A minibinder against Stage 0 sporulation protein A

The target is Stage 0 sporulation protein A from Anaerotignum sp. MSJ-24, or possibly one domain of it. Its site is a mostly helical surface, with hydrophobic side chains bordered by charged ones and a short stretch of loop. All structures and binding effects described here are predicted by computation, and none has been measured.

Target sequence: MIQSNQLTPLNHSGEFTQSILRRLGIVPSLNGYTYLTDAINYELTSVETNVSITKCIYPTIAKKHSSSAAKVERSIRHAIEAAWKHTDTKSFEPFFGCRINKKPTNAQFVSAIAEYIKETEPKYIDYIRSIDDN

Starting sequence of the 83-residue binder: SLGFSEEELELMKELEAAFKKAVKEGLSKKEIIKKMLDVVFAFLEENPGISFPDAMIAYVFVKYDYLDELEELEAAEEEEENQ

Predicted starting complex, target first:
Amino acid sequence: MIQSNQLTPLNHSGEFTQSILRRLGIVPSLNGYTYLTDAINYELTSVETNVSITKCIYPTIAKKHSSSAAKVERSIRHAIEAAWKHTDTKSFEPFFGCRINKKPTNAQFVSAIAEYIKETEPKYIDYIRSIDDN
Amino acid sequence: SLGFSEEELELMKELEAAFKKAVKEGLSKKEIIKKMLDVVFAFLEENPGISFPDAMIAYVFVKYDYLDELEELEAAEEEEENQ
């Protein structure tokens, strides 16, 4: 139907996604970049908990791009694999909040990035309001 | 290095200094985070070449370096609250 307009402020969540993916070596020319951006946005805008990447996210992205859930899964997985092989694993750790010793799954990656953005956006808003009150 | 620019590295140094000063002053986890974010926003005002997302990513890397200490402070604060 229509995308939700009660989302986080427009100005920074998309920029965070771009900056994080760039930091992790995921380039915009890949289909996986586009699908990751959509998957992260889906998690950011969903009011439901426990959103299944397989049952909900992949089919939604596939419909948007006239593709298949399997192709969406593969493109995301390949983008993460390339990033994991070519980017220092220490670049991943702050977004996951812990040391990671193996490549994250698609679901782990999407959830970790979405949670980082959710945590950062409210803190940014609260900080701005704190400055305005002073 | 993790590919941080000179501006990002300078911000990270300022953030570490702010963290250590705030801990020495006995500030709570919440107060330390606010002091570090004060540094981020002051840096953004003085350095228009760095973007807000990139500055926040630099902040998160510094925060991660001190994650164990921040969690210990939070745990101590929660214990006092329950007494």

The binder's third helix lays Phe52, Pro53, Met56, Ile57, Val60 and Phe61 across a target patch that includes Phe16, Ile20, Pro94, Phe95 and Tyr116, while binder Tyr64 reaches the loop. Phe41, on the binder's second helix, meets target Tyr127, and the binder's N-terminal region engages target Arg23. Each trial alters the best design so far, called the parent sequence, and is compared with it.

Trial 1 makes the substitution p.Phe61Met in the third helix, and the variant is predicted to bind far more weakly. Phenylalanine rests against target Ser91, Pro94 and Phe95, whereas methionine misses Ser91. The pose shifts, and target Arg23 trades its hydrogen bond with the binder's Leu2 backbone for a salt bridge with binder Asp54. The rigid ring probably helps seat the helix.

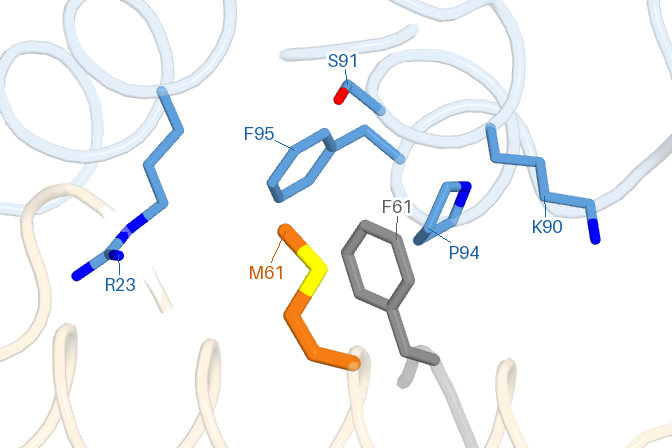
The substitution p.Phe61Met, old side chain gray and new orange, with target Arg23, Lys90, Ser91, Pro94 and Phe95 in blue. Only one of the repeated predictions is pictured each time, with dashes for its possible hydrogen bonds; only those that persist from model to model count as bonds in the text.

With p.Leu2Phe, in trial 2, the binder is predicted to bind much more weakly. Leu2, in its N-terminal loop, lies against target Asp88 and Lys90 and hydrogen-bonds through its backbone to Arg23. The variant cannot be placed reliably on the target, so poor accommodation of the larger ring is only a possible explanation.

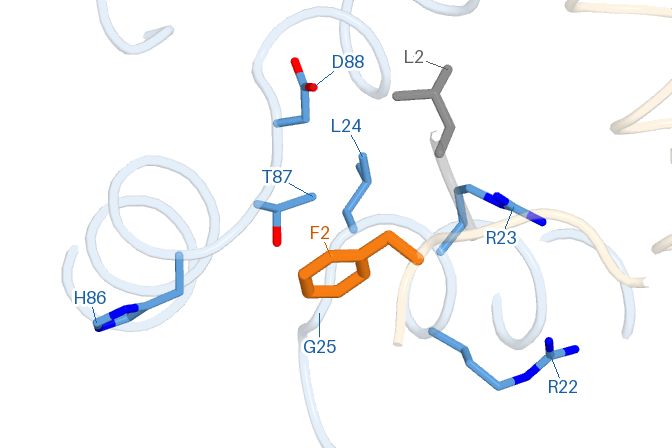
The p.Leu2Phe variant laid onto the parent's pose, with target Arg22, Arg23, Leu24, Gly25, His86, Thr87 and Asp88.

Trial 3 combines p.Ala22Gly in the first helix with p.Ala42Glu in the second, giving a design predicted to bind more tightly. Neither position touches the target consistently before or after, so the contacts do not explain the gain, and neither change can be credited alone. Both enter the parent sequence.

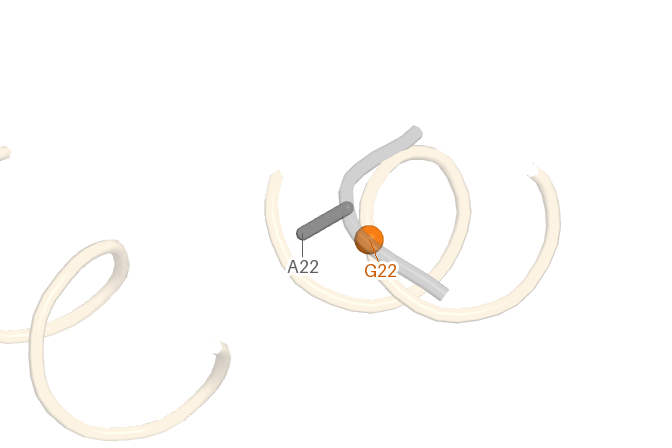
The site of p.Ala22Gly, with no target residue near enough to be drawn.

In trial 4, the p.Val60Leu variant is predicted to bind more tightly. From the third helix, valine touches target Pro94 and Tyr116; leucine keeps these and also reaches Phe95, suggesting that its extra carbon fills the hydrophobic patch better. On the binder's second helix, Phe41 gains contact with target Lys123, and Glu45 now lies against and hydrogen-bonds to target Tyr127. Leu60 is carried forward.

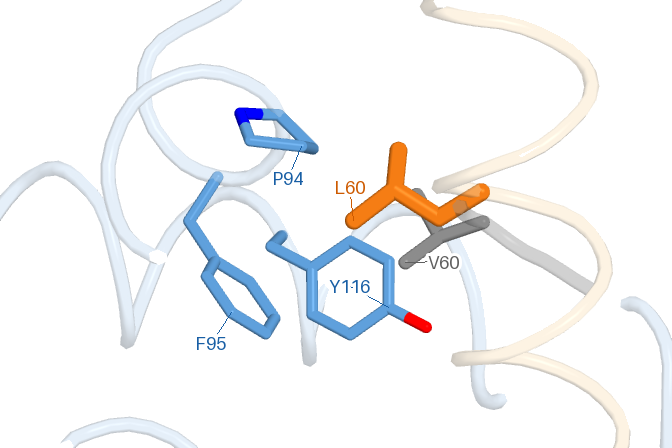
The substitution p.Val60Leu beside target Pro94, Phe95 and Tyr116.

Trial 5 pairs p.Leu37Thr with p.Phe41Tyr in the second helix, and predicted binding is about the same. Threonine nearly loses leucine's contact with target Lys123. Tyrosine stays on target Tyr127 but exchanges packing against Lys123 and Tyr124 for a hydrogen bond to the Lys123 backbone. Binder Leu44 and Phe52 meet Tyr127 as Glu45 leaves it, so gains and losses may cancel. The pair is not kept.

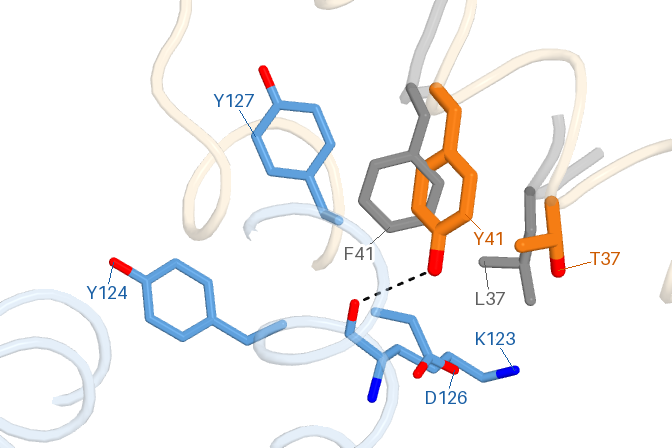
The substitutions p.Phe41Tyr and p.Leu37Thr with target Lys123, Tyr124, Asp126 and Tyr127.

The substitution in trial 6, p.Asp54Gln, leaves predicted binding essentially unchanged and is not retained. Aspartate, on the third helix, hydrogen-bonds to target Ser19 and forms a salt bridge with Arg22, while glutamine finds no lasting partner. These polar interactions may barely repay the cost of removing water from the groups involved.

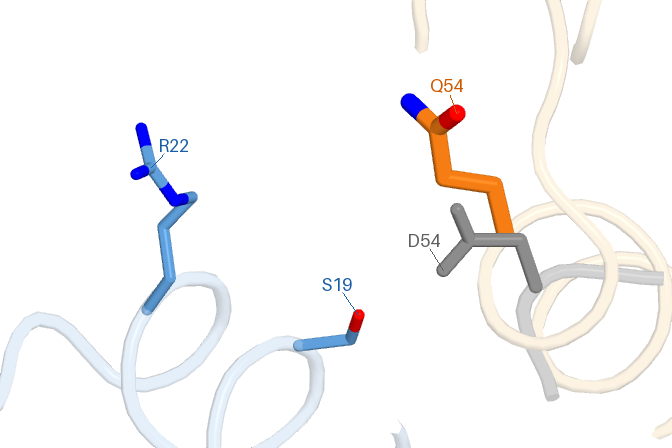
The substitution p.Asp54Gln with target Ser19 and Arg22.

Trial 7 introduces p.Glu8Ala in the first helix, and the variant is predicted to bind about as tightly as the parent sequence, which stays in place. Alanine gives up glutamate's salt bridge with target Arg23, so this ion pair appears dispensable.

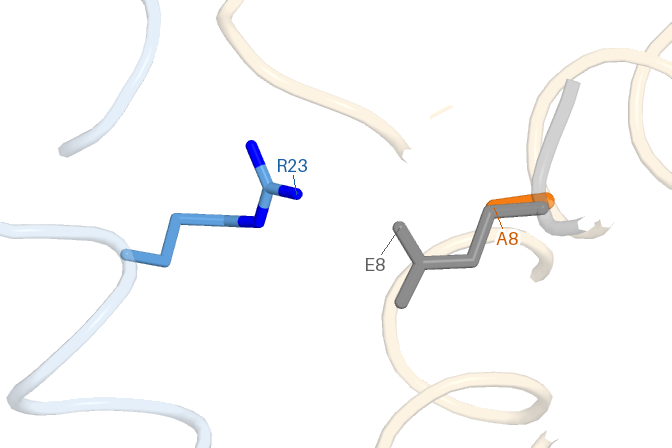
The substitution p.Glu8Ala with target Arg23.

Together, p.Asp54Lys and p.Leu60Val in trial 8 yield a binder predicted to bind far more weakly. No dependable pose emerges. The return to valine presumably forfeits leucine's reach to target Phe95, and lysine puts a positive charge where aspartate paired with target Arg22. Repulsion could explain why lysine might be harmful where neutral glutamine is tolerated, but this trial does not separate the substitutions.

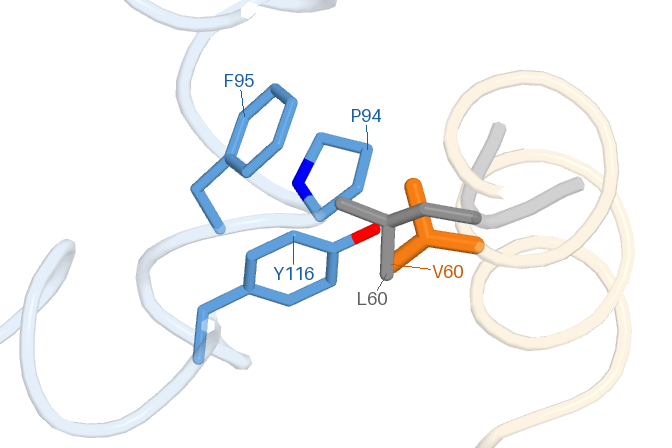
The substitution p.Leu60Val beside target Pro94, Phe95 and Tyr116.

Trial 9 brings p.Glu45Asp and p.Leu67Met, with little change in predicted binding. The shorter aspartate loses glutamate's hydrogen bond to target Tyr127 and only grazes Tyr127 and Ile131. On the third helix, methionine brushes target Gly97 just as leucine does, and binder Tyr64 loses its hydrogen bond to the target's Cys98 backbone. Glutamate's bond seems to add little, and neither substitution is adopted.

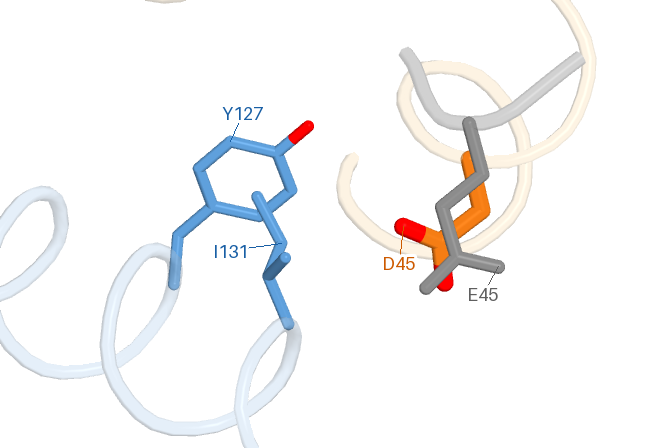
The substitution p.Glu45Asp with target Tyr127 and Ile131.

In trial 10, p.Glu45Lys produces a design predicted to bind more tightly. Whereas glutamate engages only target Tyr127, lysine extends along Tyr127, Ser130 and Ile131 and hydrogen-bonds to the side chain and backbone of Ser130. A long aliphatic stem ending in a hydrogen-bond donor plausibly suits this stretch of helix. Nearby, binder Phe41 exchanges target Lys123 and Tyr124 for Asp126, while binder Leu44 and Phe52 pick up target Tyr127 and Lys123, respectively. Lys45 joins the parent sequence.

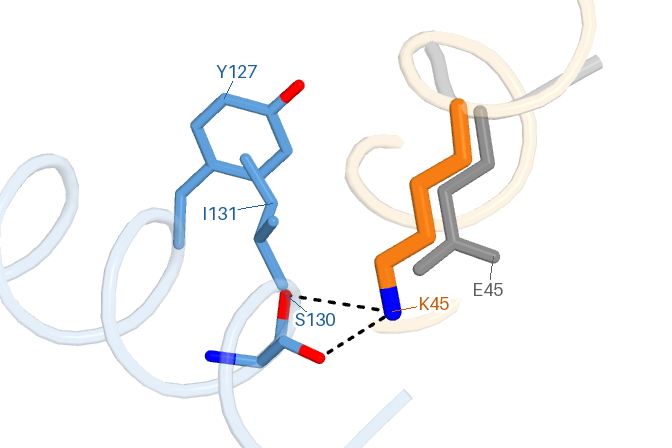
The substitution p.Glu45Lys with target Tyr127, Ser130 and Ile131.

Trial 11 places p.Pro53Gly and p.Tyr64His in the third helix, and the result is predicted to bind much more weakly. Proline sits against target Glu15 and Phe16, but glycine scarcely reaches Phe16. Histidine preserves tyrosine's contacts with target Glu93 and Pro94, yet loses the packing against Gly97 and Cys98 and the hydrogen bonds to the Cys98 and Arg99 backbone. A new salt bridge from binder Asp68 to Arg99 evidently does not compensate. Either substitution, or both, could be responsible.

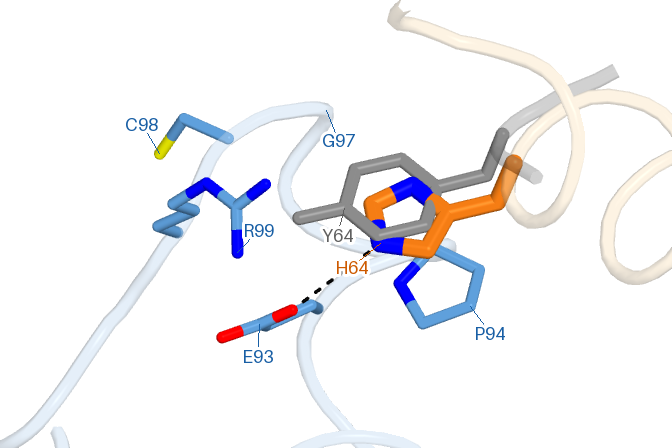
The substitution p.Tyr64His with target Glu93, Pro94, Gly97, Cys98 and Arg99.

For p.Leu2Lys, in trial 12, predicted binding stays about level, and the parent sequence stands. Lysine loses leucine's contact with target Lys90 but keeps the backbone hydrogen bond to target Arg23, which requires no particular side-chain group. Leucine thus seems replaceable, with a flexible chain perhaps fitting where a phenyl ring does not.

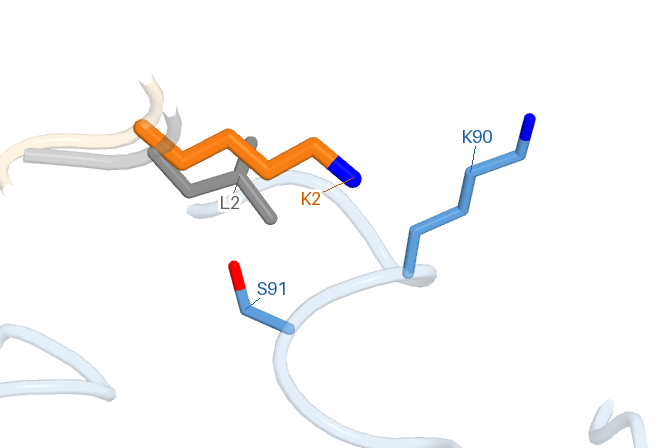
The substitution p.Leu2Lys with target Lys90 and Ser91.

The p.Leu60Glu variant of trial 13 is predicted to bind far more weakly. Glutamate still touches target Pro94 and Tyr116 but not Phe95, and binder Lys45 loses its bond to the target's Ser130 backbone. That bond also disappears in trial 12 at no evident cost, so the likelier causes are poorer packing and a carboxylate in hydrophobic surroundings.

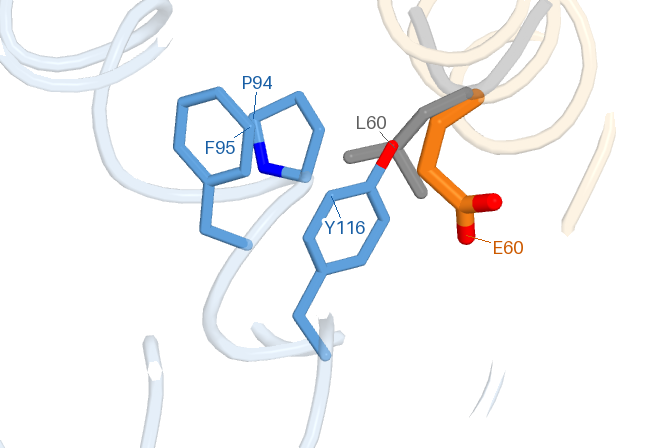
The substitution p.Leu60Glu beside target Pro94, Phe95 and Tyr116.

When trial 14 joins p.Leu44Ala to p.Tyr64Glu, the binder is predicted to bind much more weakly. Alanine falls short of target Tyr127, and of tyrosine's partners glutamate retains only Pro94, while bringing a negative charge toward target Glu93. Binder Lys45 also lets go of target Ser130. As in trial 11, a large loss accompanies the removal of Tyr64, although its share cannot be isolated.

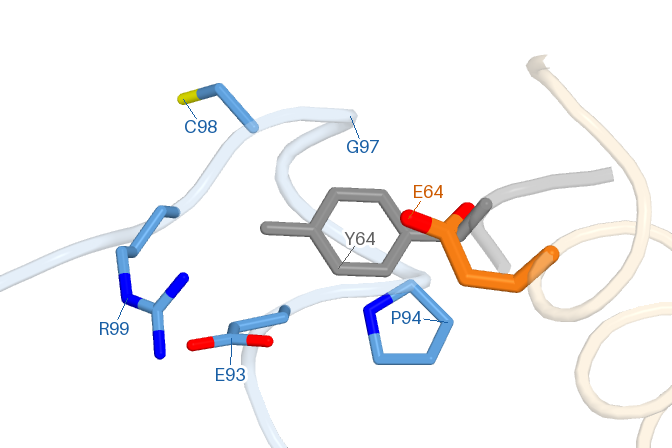
The substitution p.Tyr64Glu with target Glu93, Pro94, Gly97, Cys98 and Arg99.

Trial 15, p.Asn47His, makes no appreciable difference to predicted binding. Neither side chain at this binder loop position has a steady partner on the target, and asparagine remains.

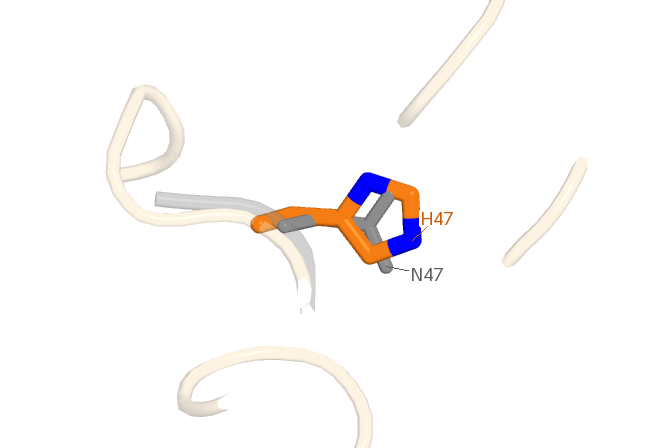
The site of p.Asn47His, with no target residue near enough to be drawn.

With p.Lys45Tyr, in trial 16, the design is predicted to bind more weakly. Tyrosine maintains none of lysine's contacts with target Tyr127, Ser130 and Ile131, and binder Phe52 also parts from Tyr127. The stiff ring probably cannot follow the path that lysine takes along the helix.

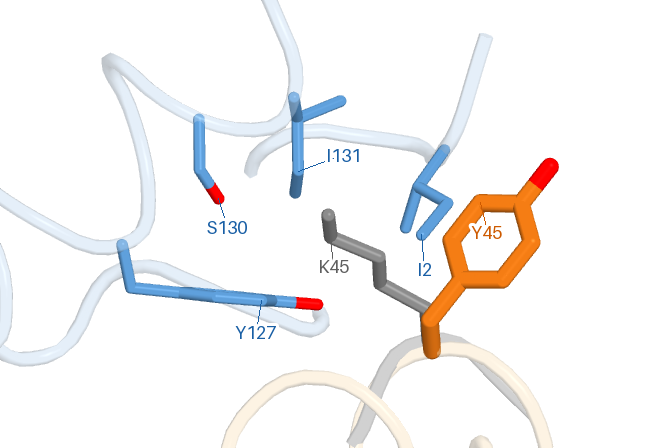
The substitution p.Lys45Tyr with target Ile2, Tyr127, Ser130 and Ile131.

The best design overall is that of trial 10, carrying p.Ala22Gly, p.Ala42Glu, p.Glu45Lys and p.Val60Leu. It is predicted to bind far more tightly than the starting design, and its interface is modelled with confidence.

Final sequence: SLGFSEEELELMKELEAAFKKGVKEGLSKKEIIKKMLDVVFEFLKENPGISFPDAMIAYLFVKYDYLDELEELEAAEEEEENQ

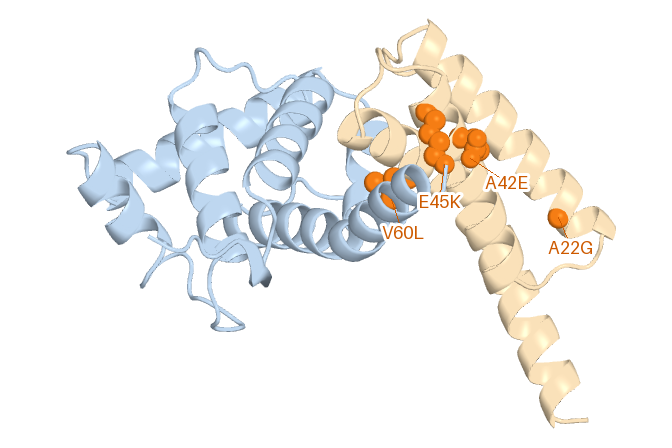
The whole final complex, target pale blue and binder pale orange, with side chains that differ from the start as orange spheres.

Against this target, the predictions favor a hydrophobic helical face spanning target Phe16, Ile20, Pro94, Phe95 and Tyr116. On that face, binder position 60 does best with leucine and position 61 with phenylalanine, among the residues tried. Binder Phe52, Met56 and Ile57 complete the surface but are untested. Tyr64, which bonds to the backbone of the target's loop, and Pro53 seem worth preserving in the binder, though the evidence comes from paired substitutions. At binder position 45, the predictions favor lysine, a long, flexible donor that reaches target Ser130 while binder Phe41 and Leu44 cover target Tyr127.

The salt bridges from binder positions 8 and 54 appear individually expendable. The predictions argue against a charge or a shorter side chain at binder position 60, methionine at 61, phenylalanine at 2 and tyrosine at 45, and, less certainly, against a positive charge at 54 facing target Arg22.